The starting design is a nanobody (VHH) modelled against a nuclear transport factor 2 family protein from Sphingobium. Its CDR2 rests on a largely hydrophobic patch of the target's strands, while CDR1 and CDR3 reach nearby loops. All structures and binding effects here are computed estimates that only experiments could confirm.

Target: MSNSDETFAACARLTAAFAVLVDHHRYEELGELFTEDCRFERPGATLSSRAELVAFMSQRDRAQLTRHLCQPPLIVETGPDEATGITYLAFLQGEAQEGGVGKLTGVTAMAEYHDLFRKTPEGWRIAERRVVPMMMAG

Starting nanobody: QVQLVESGGGLVQAGDSLRLSCAASGRLAGIYKMGWFRQAPGKERERVASINVEWGVTDYADSVKGRFTISRDNAKRTLYLQMNTLKPEDTAVYYCAAMSVSRGPYWGQGTQVTVSS

Backbone model:
């Protein structure tokens, strides 16, 4: 695998992992995808560390049924240990029902992740994420 | 299923500030947006401000933009409306609302805000 293929695969793996971990409320593991001094920006919150990010995400209602459906990121290498990414995502919410399968009403948001990735001694990590909401349900 | 209780209304003079609170309880799963609406006597209920629960995106009616601020404390399950530079035209009953992905909106009982000249 070429160096650029290796970078894409590593960064794409982080993006896919985030989506699964956030939707399954596995927030300590989600934190491991980021650098310890990461920055996470979204409307209403700017978080300046992995610890702050985990604390923030842990406030999500664990009964909430969500799916972050992310497309493969567009990755641009900006240095030997650095890359940026843009990931399109559709966000779906559902509601738990008796009988196990939740009720899905559709896509409630479309957004982008604008990421800075950094290669650390432990591997690639998300150093910065800016969440850009593009469209919201009515 | 979802209960919303507003507080913080009252009688104030033009130019004053008030902060409304809305305590949310019950089954909040599936709530994607919360907001404040108001209804003056003889008028239709109108949207004042809203906030998306997951994404934090806010939206405001033109008549209150720059004067009112909506916010939410996730840990306390409380929605706020900070109302600055109040005008007599802001006089209304203010309602907290929660929007579900699969059900109609849930409403609180309302709190009266009266702004005198």
């Amino acid at each position: 695998m070429s160096n650029s293929d290796e970078t894409f695969a590593a960064c794409a793996r982080l993006t896919a992992a985030f989506a699964v971990l956030v939707d399954h409320h596995r927030y300590e593991e989600l934190g491991e995808l980021f650098t310890e001094d990461c920055r996470f920006e979204r409307p209403g919150a700017t978080l300046s560390s992995r610890a702050e990010l985990v604390a923030f995400m842990s406030q999500r209602d664990r009964a909430q049924l969500t799916r972050h459906l992310c497309q493969p990121p567009l990755i641009v290498e900006t240095g030997p240990d650095e890359a940026t990414g843009i990931t399109y995502l559709a966000f779906l919410q559902g509601e738990a029902q008796e009988g196990g399968v939740g009720k899905l009403t559709g896509v409630t948001a479309m957004a982008e992740y604008h990421d800075l990735f950094r290669k650390t001694p432990e591997g690639w990590r998300i150093a910065e994420r800016r969440v850009v909401p593009m469209m919201m349900a009515g | 299923q979802v209960q919303l209780v507003e507080s913080g209304g009252g009688l104030v003079q033009a130019g004053d500030s008030l902060r409304l609170s809305c305590a949310a309880s019950g089954r909040l799963a599936g709530i994607y947006k919360m907001g404040w609406f108001r209804q003056a006597p003889g008028k239709e209920r109108e949207r004042v401000a809203s906030i998306n629960v997951e994404w934090g995106v806010t939206d405001y009616a033109d008549s209150v933009k720059g004067r009112f601020t909506i916010s939410r404390d996730n840990a306390k399950r409380t929605l706020y409306l900070q109302m600055n530079t109040l005008k007599p035209e802001d006089t209304a009953v203010y309602y907290c609302a929660a929007m579900s992905v699969s059900r109609g909106p849930y409403w609180g009982q309302g709190t009266q805000v009266t702004v005198s000249s």

Numbering is sequential along each chain and follows no antibody scheme. The binder's W55 lies against target L89, F91, A109, A111, V131 and M136, and its E54 forms a salt bridge with target R60. This design is the first reference; each step mutates the current reference and is compared with it.

## Step 1: W55F

W55F is predicted to be helpful and becomes the reference. Phenylalanine keeps target F91, A109, V131 and M136, giving up target L89, A111 and a backbone hydrogen bond to target R42. Binder I31 and E54 gain hydrogen bonds to target Q64 and H68, respectively, so the smaller ring may let the loops settle better.

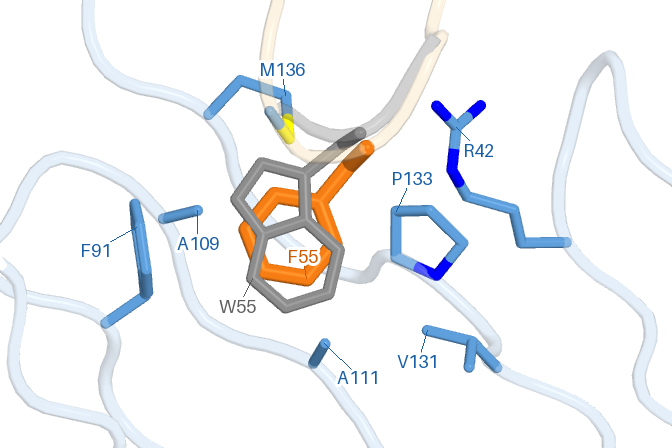
W55F (old side chain gray, new orange) beside target F91, A109, V131 and M136 (blue). Each close-up shows one of several predicted models, with close polar atoms joined by dashes; only those that persist from model to model count as bonds in the text.

## Step 2: F55W+G56A

With F55W+G56A, the modelled interaction gets weaker. Tryptophan recovers its earlier contacts and A56 meets target P43, but binder E54 loses its bond to target H68. Touching more residues does not guarantee a better fit.

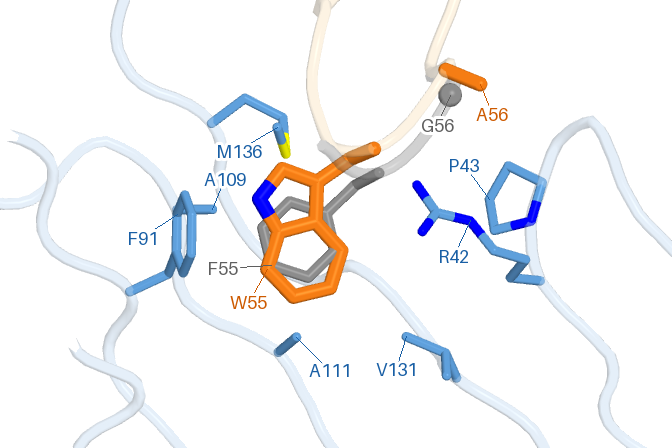
F55W+G56A with target R42, P43, F91 and M136.

## Step 3: Y32W+K33H

Y32W+K33H is predicted to be very harmful. In the reference's CDR1, Y32 only grazes the target and K33 hydrogen-bonds to the backbone of target G138. Histidine may be too short for that bond, but the variant cannot be placed reliably, leaving the cause open.

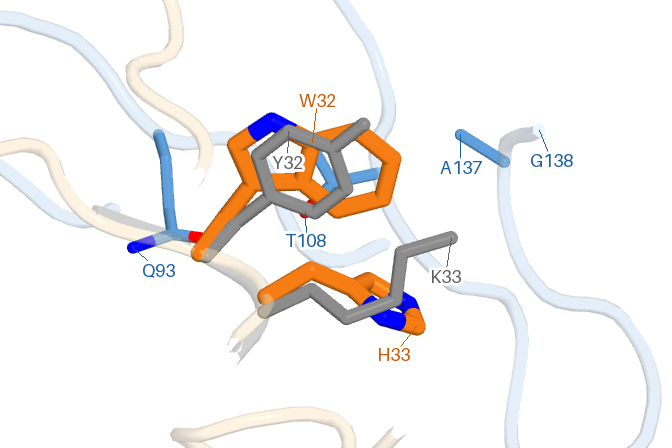
Y32W+K33H with target Q93, T108, A137 and G138.

## Step 4: I31Y+F55E

I31Y+F55E underperforms badly in silico. No dependable binding mode emerges, so the fate of binder I31's backbone bond to target Q64 is unknown. Putting a charge on the hydrophobic patch is a plausible cause, since burying a carboxylate strips away its water.

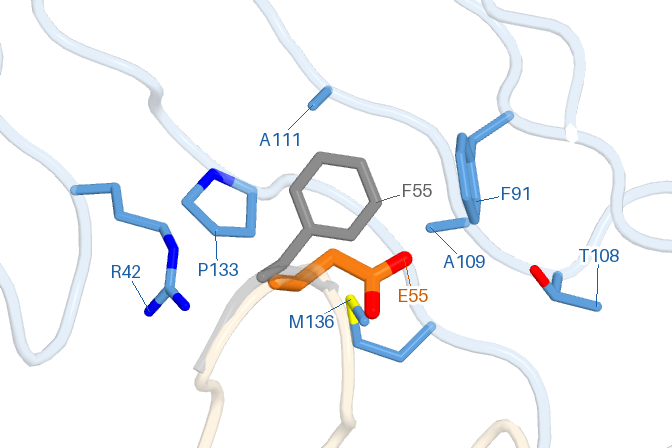
F55E, laid onto the reference's pose, with target F91, A109, A111 and M136.

## Step 5: G30S+N52Y

The predicted effect of G30S+N52Y is positive, and both mutations enter the reference. Y52 keeps asparagine's contact with target M136 and also reaches target A137, packing against it and hydrogen-bonding to its backbone. S30 stays marginal, though binder A29 and V101 gain backbone bonds to target Q93 and T105, respectively. Tyrosine looks the likelier contributor, but is not tested alone.

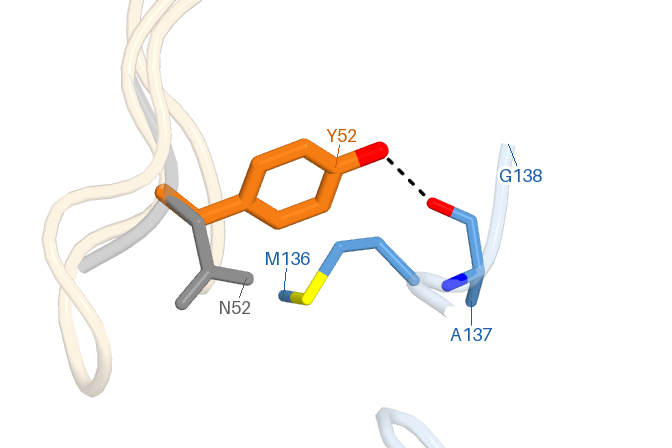
N52Y with target M136, A137 and G138.

## Step 6: A29V

A29V is predicted to destabilize the complex. Valine touches target Q64 as well as A63, but loses the backbone bond to target Q93. Binder E54 and V101 also lose hydrogen bonds, suggesting that bulk here shifts the wider interface.

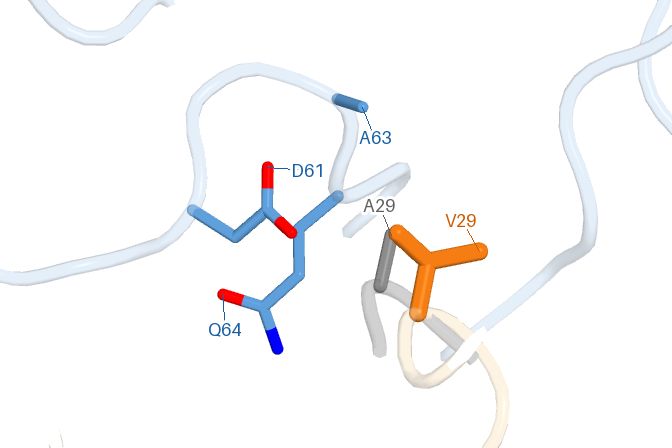
A29V with target D61, A63 and Q64.

## Step 7: S30A+G56L

S30A+G56L underperforms in silico. Both positions previously just brushed the target; now A30 rests on target E95 and L56 on target G44. Binder E54 switches its hydrogen bond from target H68 to Q64. Replacing glycine may strain CDR2 more than the added packing repays.

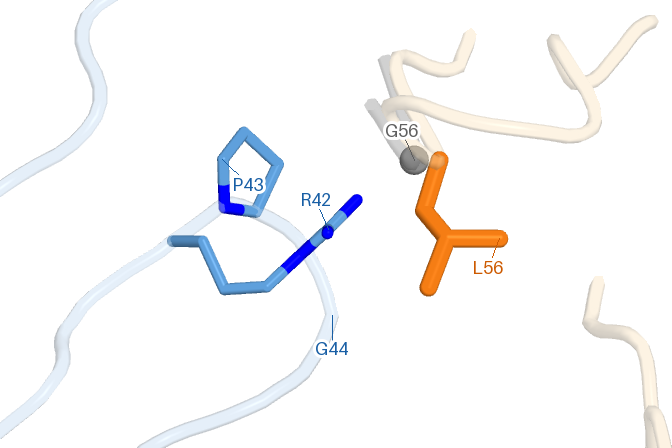
G56L with target R42, P43 and G44.

## Step 8: V53Y+F55E

The modelled interaction gets much weaker with V53Y+F55E. Position 53 makes little contact either way. E55 gains hydrogen bonds to target R42 and T108 but lacks the ring's packing on target A111 and V131. Those bonds probably cannot pay for a charge in nonpolar surroundings.

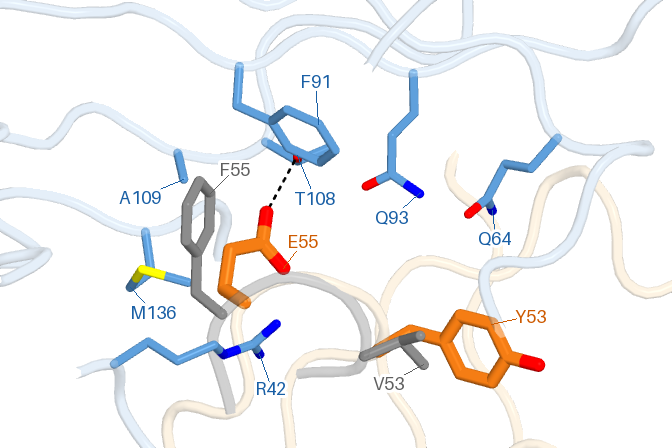
V53Y+F55E with target R42, Q64, F91 and T108.

## Step 9: A29Q

A29Q has a negative predicted effect. Unlike valine, glutamine preserves the backbone bond to target Q93 while reaching target Q64. Yet binder V101 again loses its hold on target Q93 and T105, so larger residues at 29 seem to unsettle CDR3.

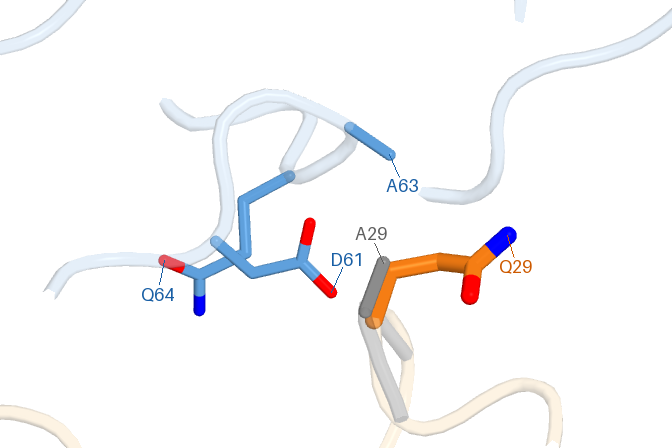
A29Q with target D61, A63 and Q64.

## Step 10: Y52L+E54D

Y52L+E54D is predicted to be harmful. Leucine keeps target M136 but loses both contacts with target A137. The shorter D54 retains the salt bridge to target R60, and bonds to target Q64 instead of H68. Lost reach at either position could be responsible.

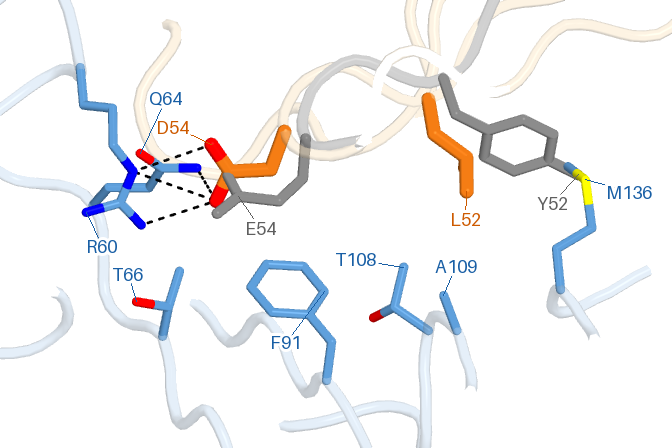
Y52L+E54D with target R60, Q64, F91 and M136.

## Step 11: Y32N+S102T

Y32N+S102T weakens the modelled interaction. Binder Y32 by now leans on target T108, which asparagine hardly reaches, and T102 loses serine's hydrogen bond and packing with target E95. Each mutation removes a contact, so both may contribute.

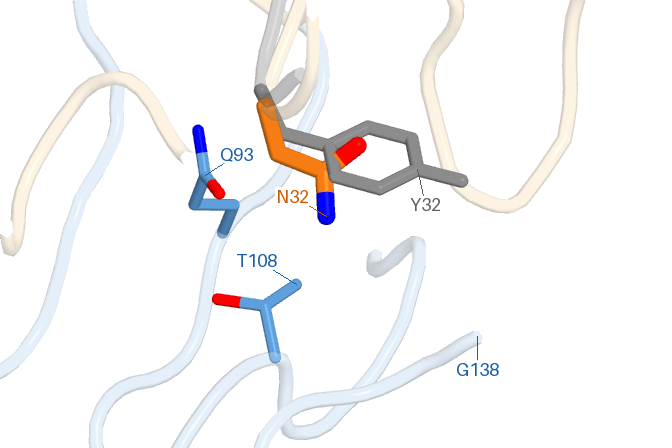
Y32N with target Q93, T108 and G138.

## Step 12: L28T+A29G

L28T+A29G is predicted to stabilize the complex and becomes the reference. Where leucine only skimmed target D61, threonine hydrogen-bonds to it. G29 gives up packing on target A63, but its backbone now bonds to target D61 as well as Q93. A hydroxyl next to a flexible glycine plausibly lets CDR1 fit around the aspartate.

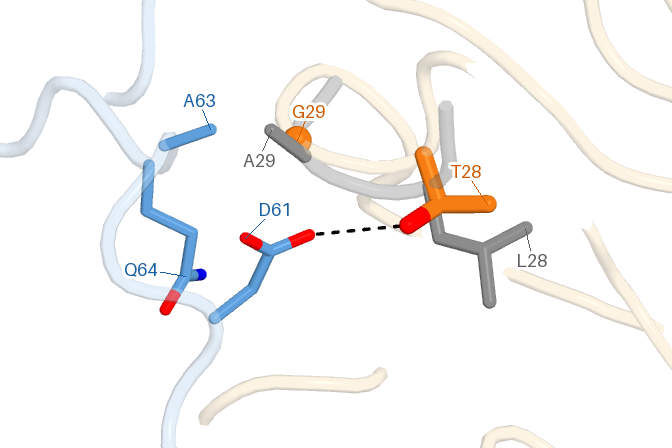
L28T+A29G with target D61, A63 and Q64.

## Step 13: G56D

For G56D, the predicted effect is negative. Aspartate forms a salt bridge with target R42, which glycine scarcely touched, but binder F55 loses target M136 and binder R27 and R77 also shed contacts. Every replacement of G56 has come with a weaker prediction, suggesting that the loop's shape depends on glycine.

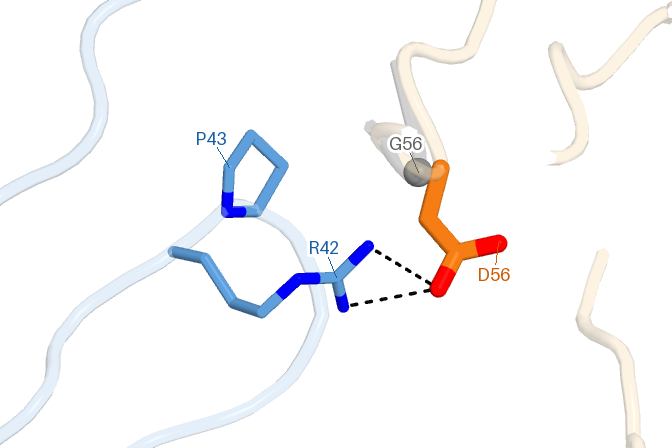
G56D with target R42 and P43.

## Step 14: Y32W+E54S

In silico, Y32W+E54S underperforms the reference. W32 keeps target T108 and adds target A137. S54 still contacts target R42 and F91, but forfeits the salt bridge to target R60 and the bond to target H68. Losing the charge pair is the likelier cost.

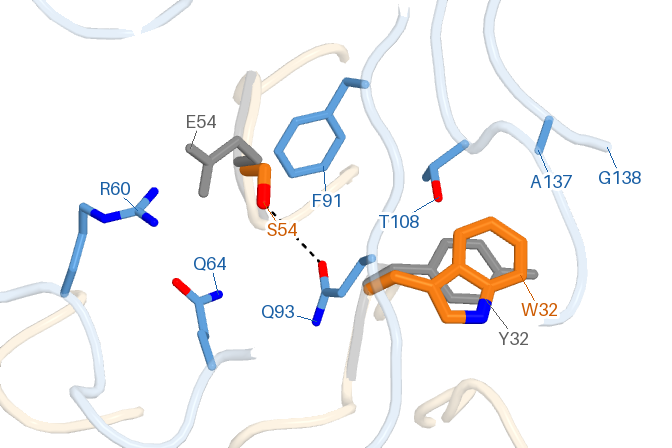
Y32W+E54S with target R60, F91, T108 and A137.

## Step 15: T28Q+S102T

T28Q+S102T is predicted to destabilize the complex. Glutamine loses threonine's hydrogen bond to target D61, perhaps because it is too long to position its donor. T102 keeps the bond to target E95 this time, but neither mutation's effect is isolated.

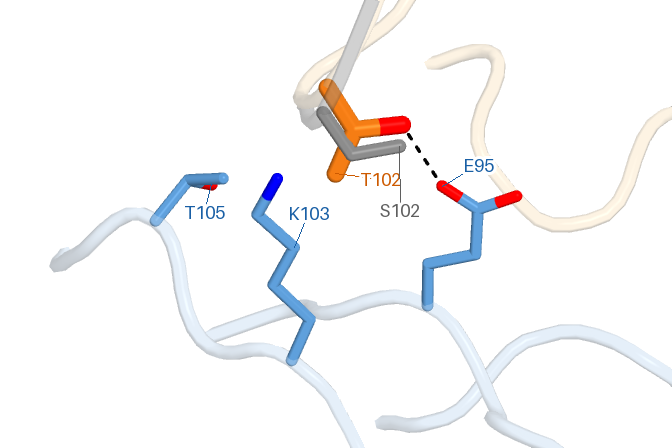
S102T with target E95, K103 and T105.

## Step 16: I31T+Y52S

With I31T+Y52S, the modelled interaction gets weaker. Position 31 keeps its backbone bond to target Q93, whereas S52 loses target A137 and hardly reaches target M136. Binder F55 also loses packing, so the tyrosine may help seat the rest of CDR2.

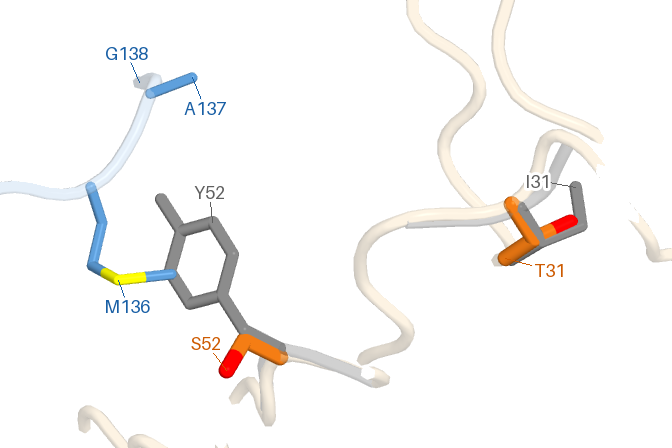
I31T+Y52S with target M136, A137 and G138.

## Step 17: G104T

G104T outperforms the reference in silico and is carried forward. Neither residue at this CDR3 position touches the target steadily, and binder R27, E54 and S102 each lose a hydrogen bond. The contacts do not explain the gain, though threonine might stiffen the loop.

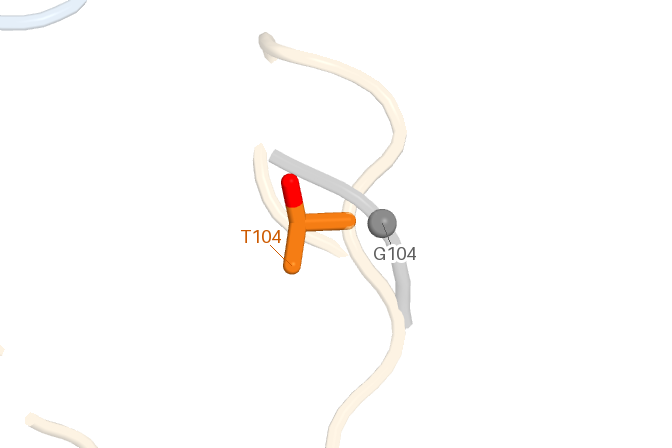
G104T, with no target residue close enough to be drawn.

## Step 18: T28Y+F55N

The predicted effect of T28Y+F55N is strongly negative. The mutations remove both the threonine that bonds to target D61 and the ring covering the hydrophobic patch. Either loss could matter, but the variant's placement is too uncertain to show new contacts.

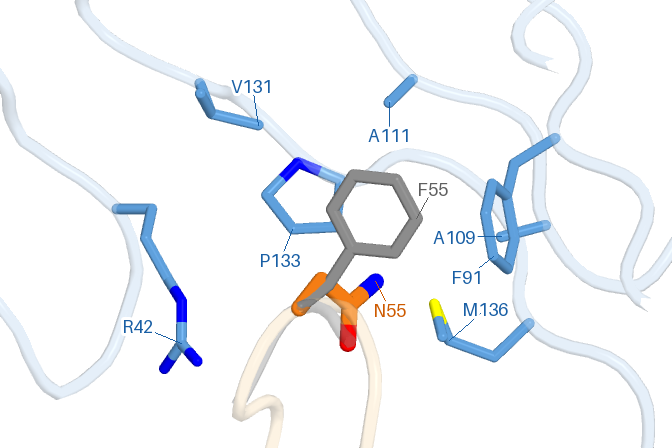
F55N, laid onto the reference's pose, with target F91, A109, V131 and M136.

## The resulting design

The best design is the reference from step 17, carrying L28T+A29G+G30S+N52Y+W55F+G104T. It far outperforms the starting nanobody in silico, and its interface is modelled with confidence.

Final nanobody: QVQLVESGGGLVQAGDSLRLSCAASGRTGSIYKMGWFRQAPGKERERVASIYVEFGVTDYADSVKGRFTISRDNAKRTLYLQMNTLKPEDTAVYYCAAMSVSRTPYWGQGTQVTVSS

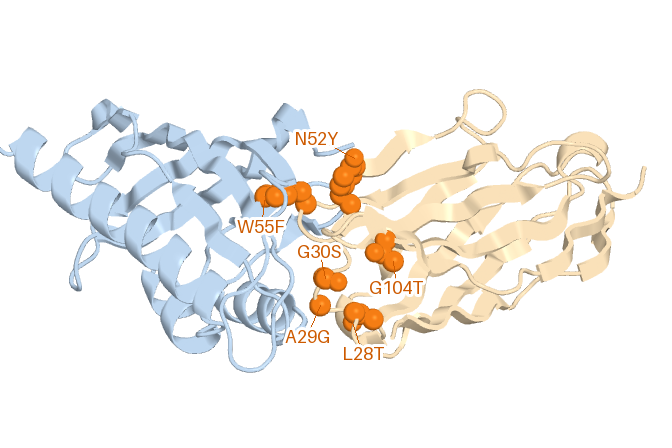
The final complex, with the target pale blue, the binder pale orange and side chains that differ from the start as orange spheres.

The predictions favor an interface built around CDR2. Phenylalanine at binder position 55 covers target F91, A109, A111, V131 and M136, and does better than tryptophan. Beside it, glutamate at 54 pairs with target R60, tyrosine at 52 reaches target M136 and A137, and 56 stays glycine.

In CDR1, they favor a short hydrogen-bond donor at 28 and glycine at 29, facing target D61. Binder Y32 and K33 bond to the backbone of target G138, while binder V101 anchors CDR3 on target Q93 to E95. The preferences at 28, 52 and 54, and for glycine at 29, rest on paired mutations and are less certain.

The predictions argue against charged or polar residues at 55, larger side chains at 29 or 56, and shorter ones at 52 or 54. They also discourage adding a peripheral contact, even a salt bridge, at the expense of the central packing.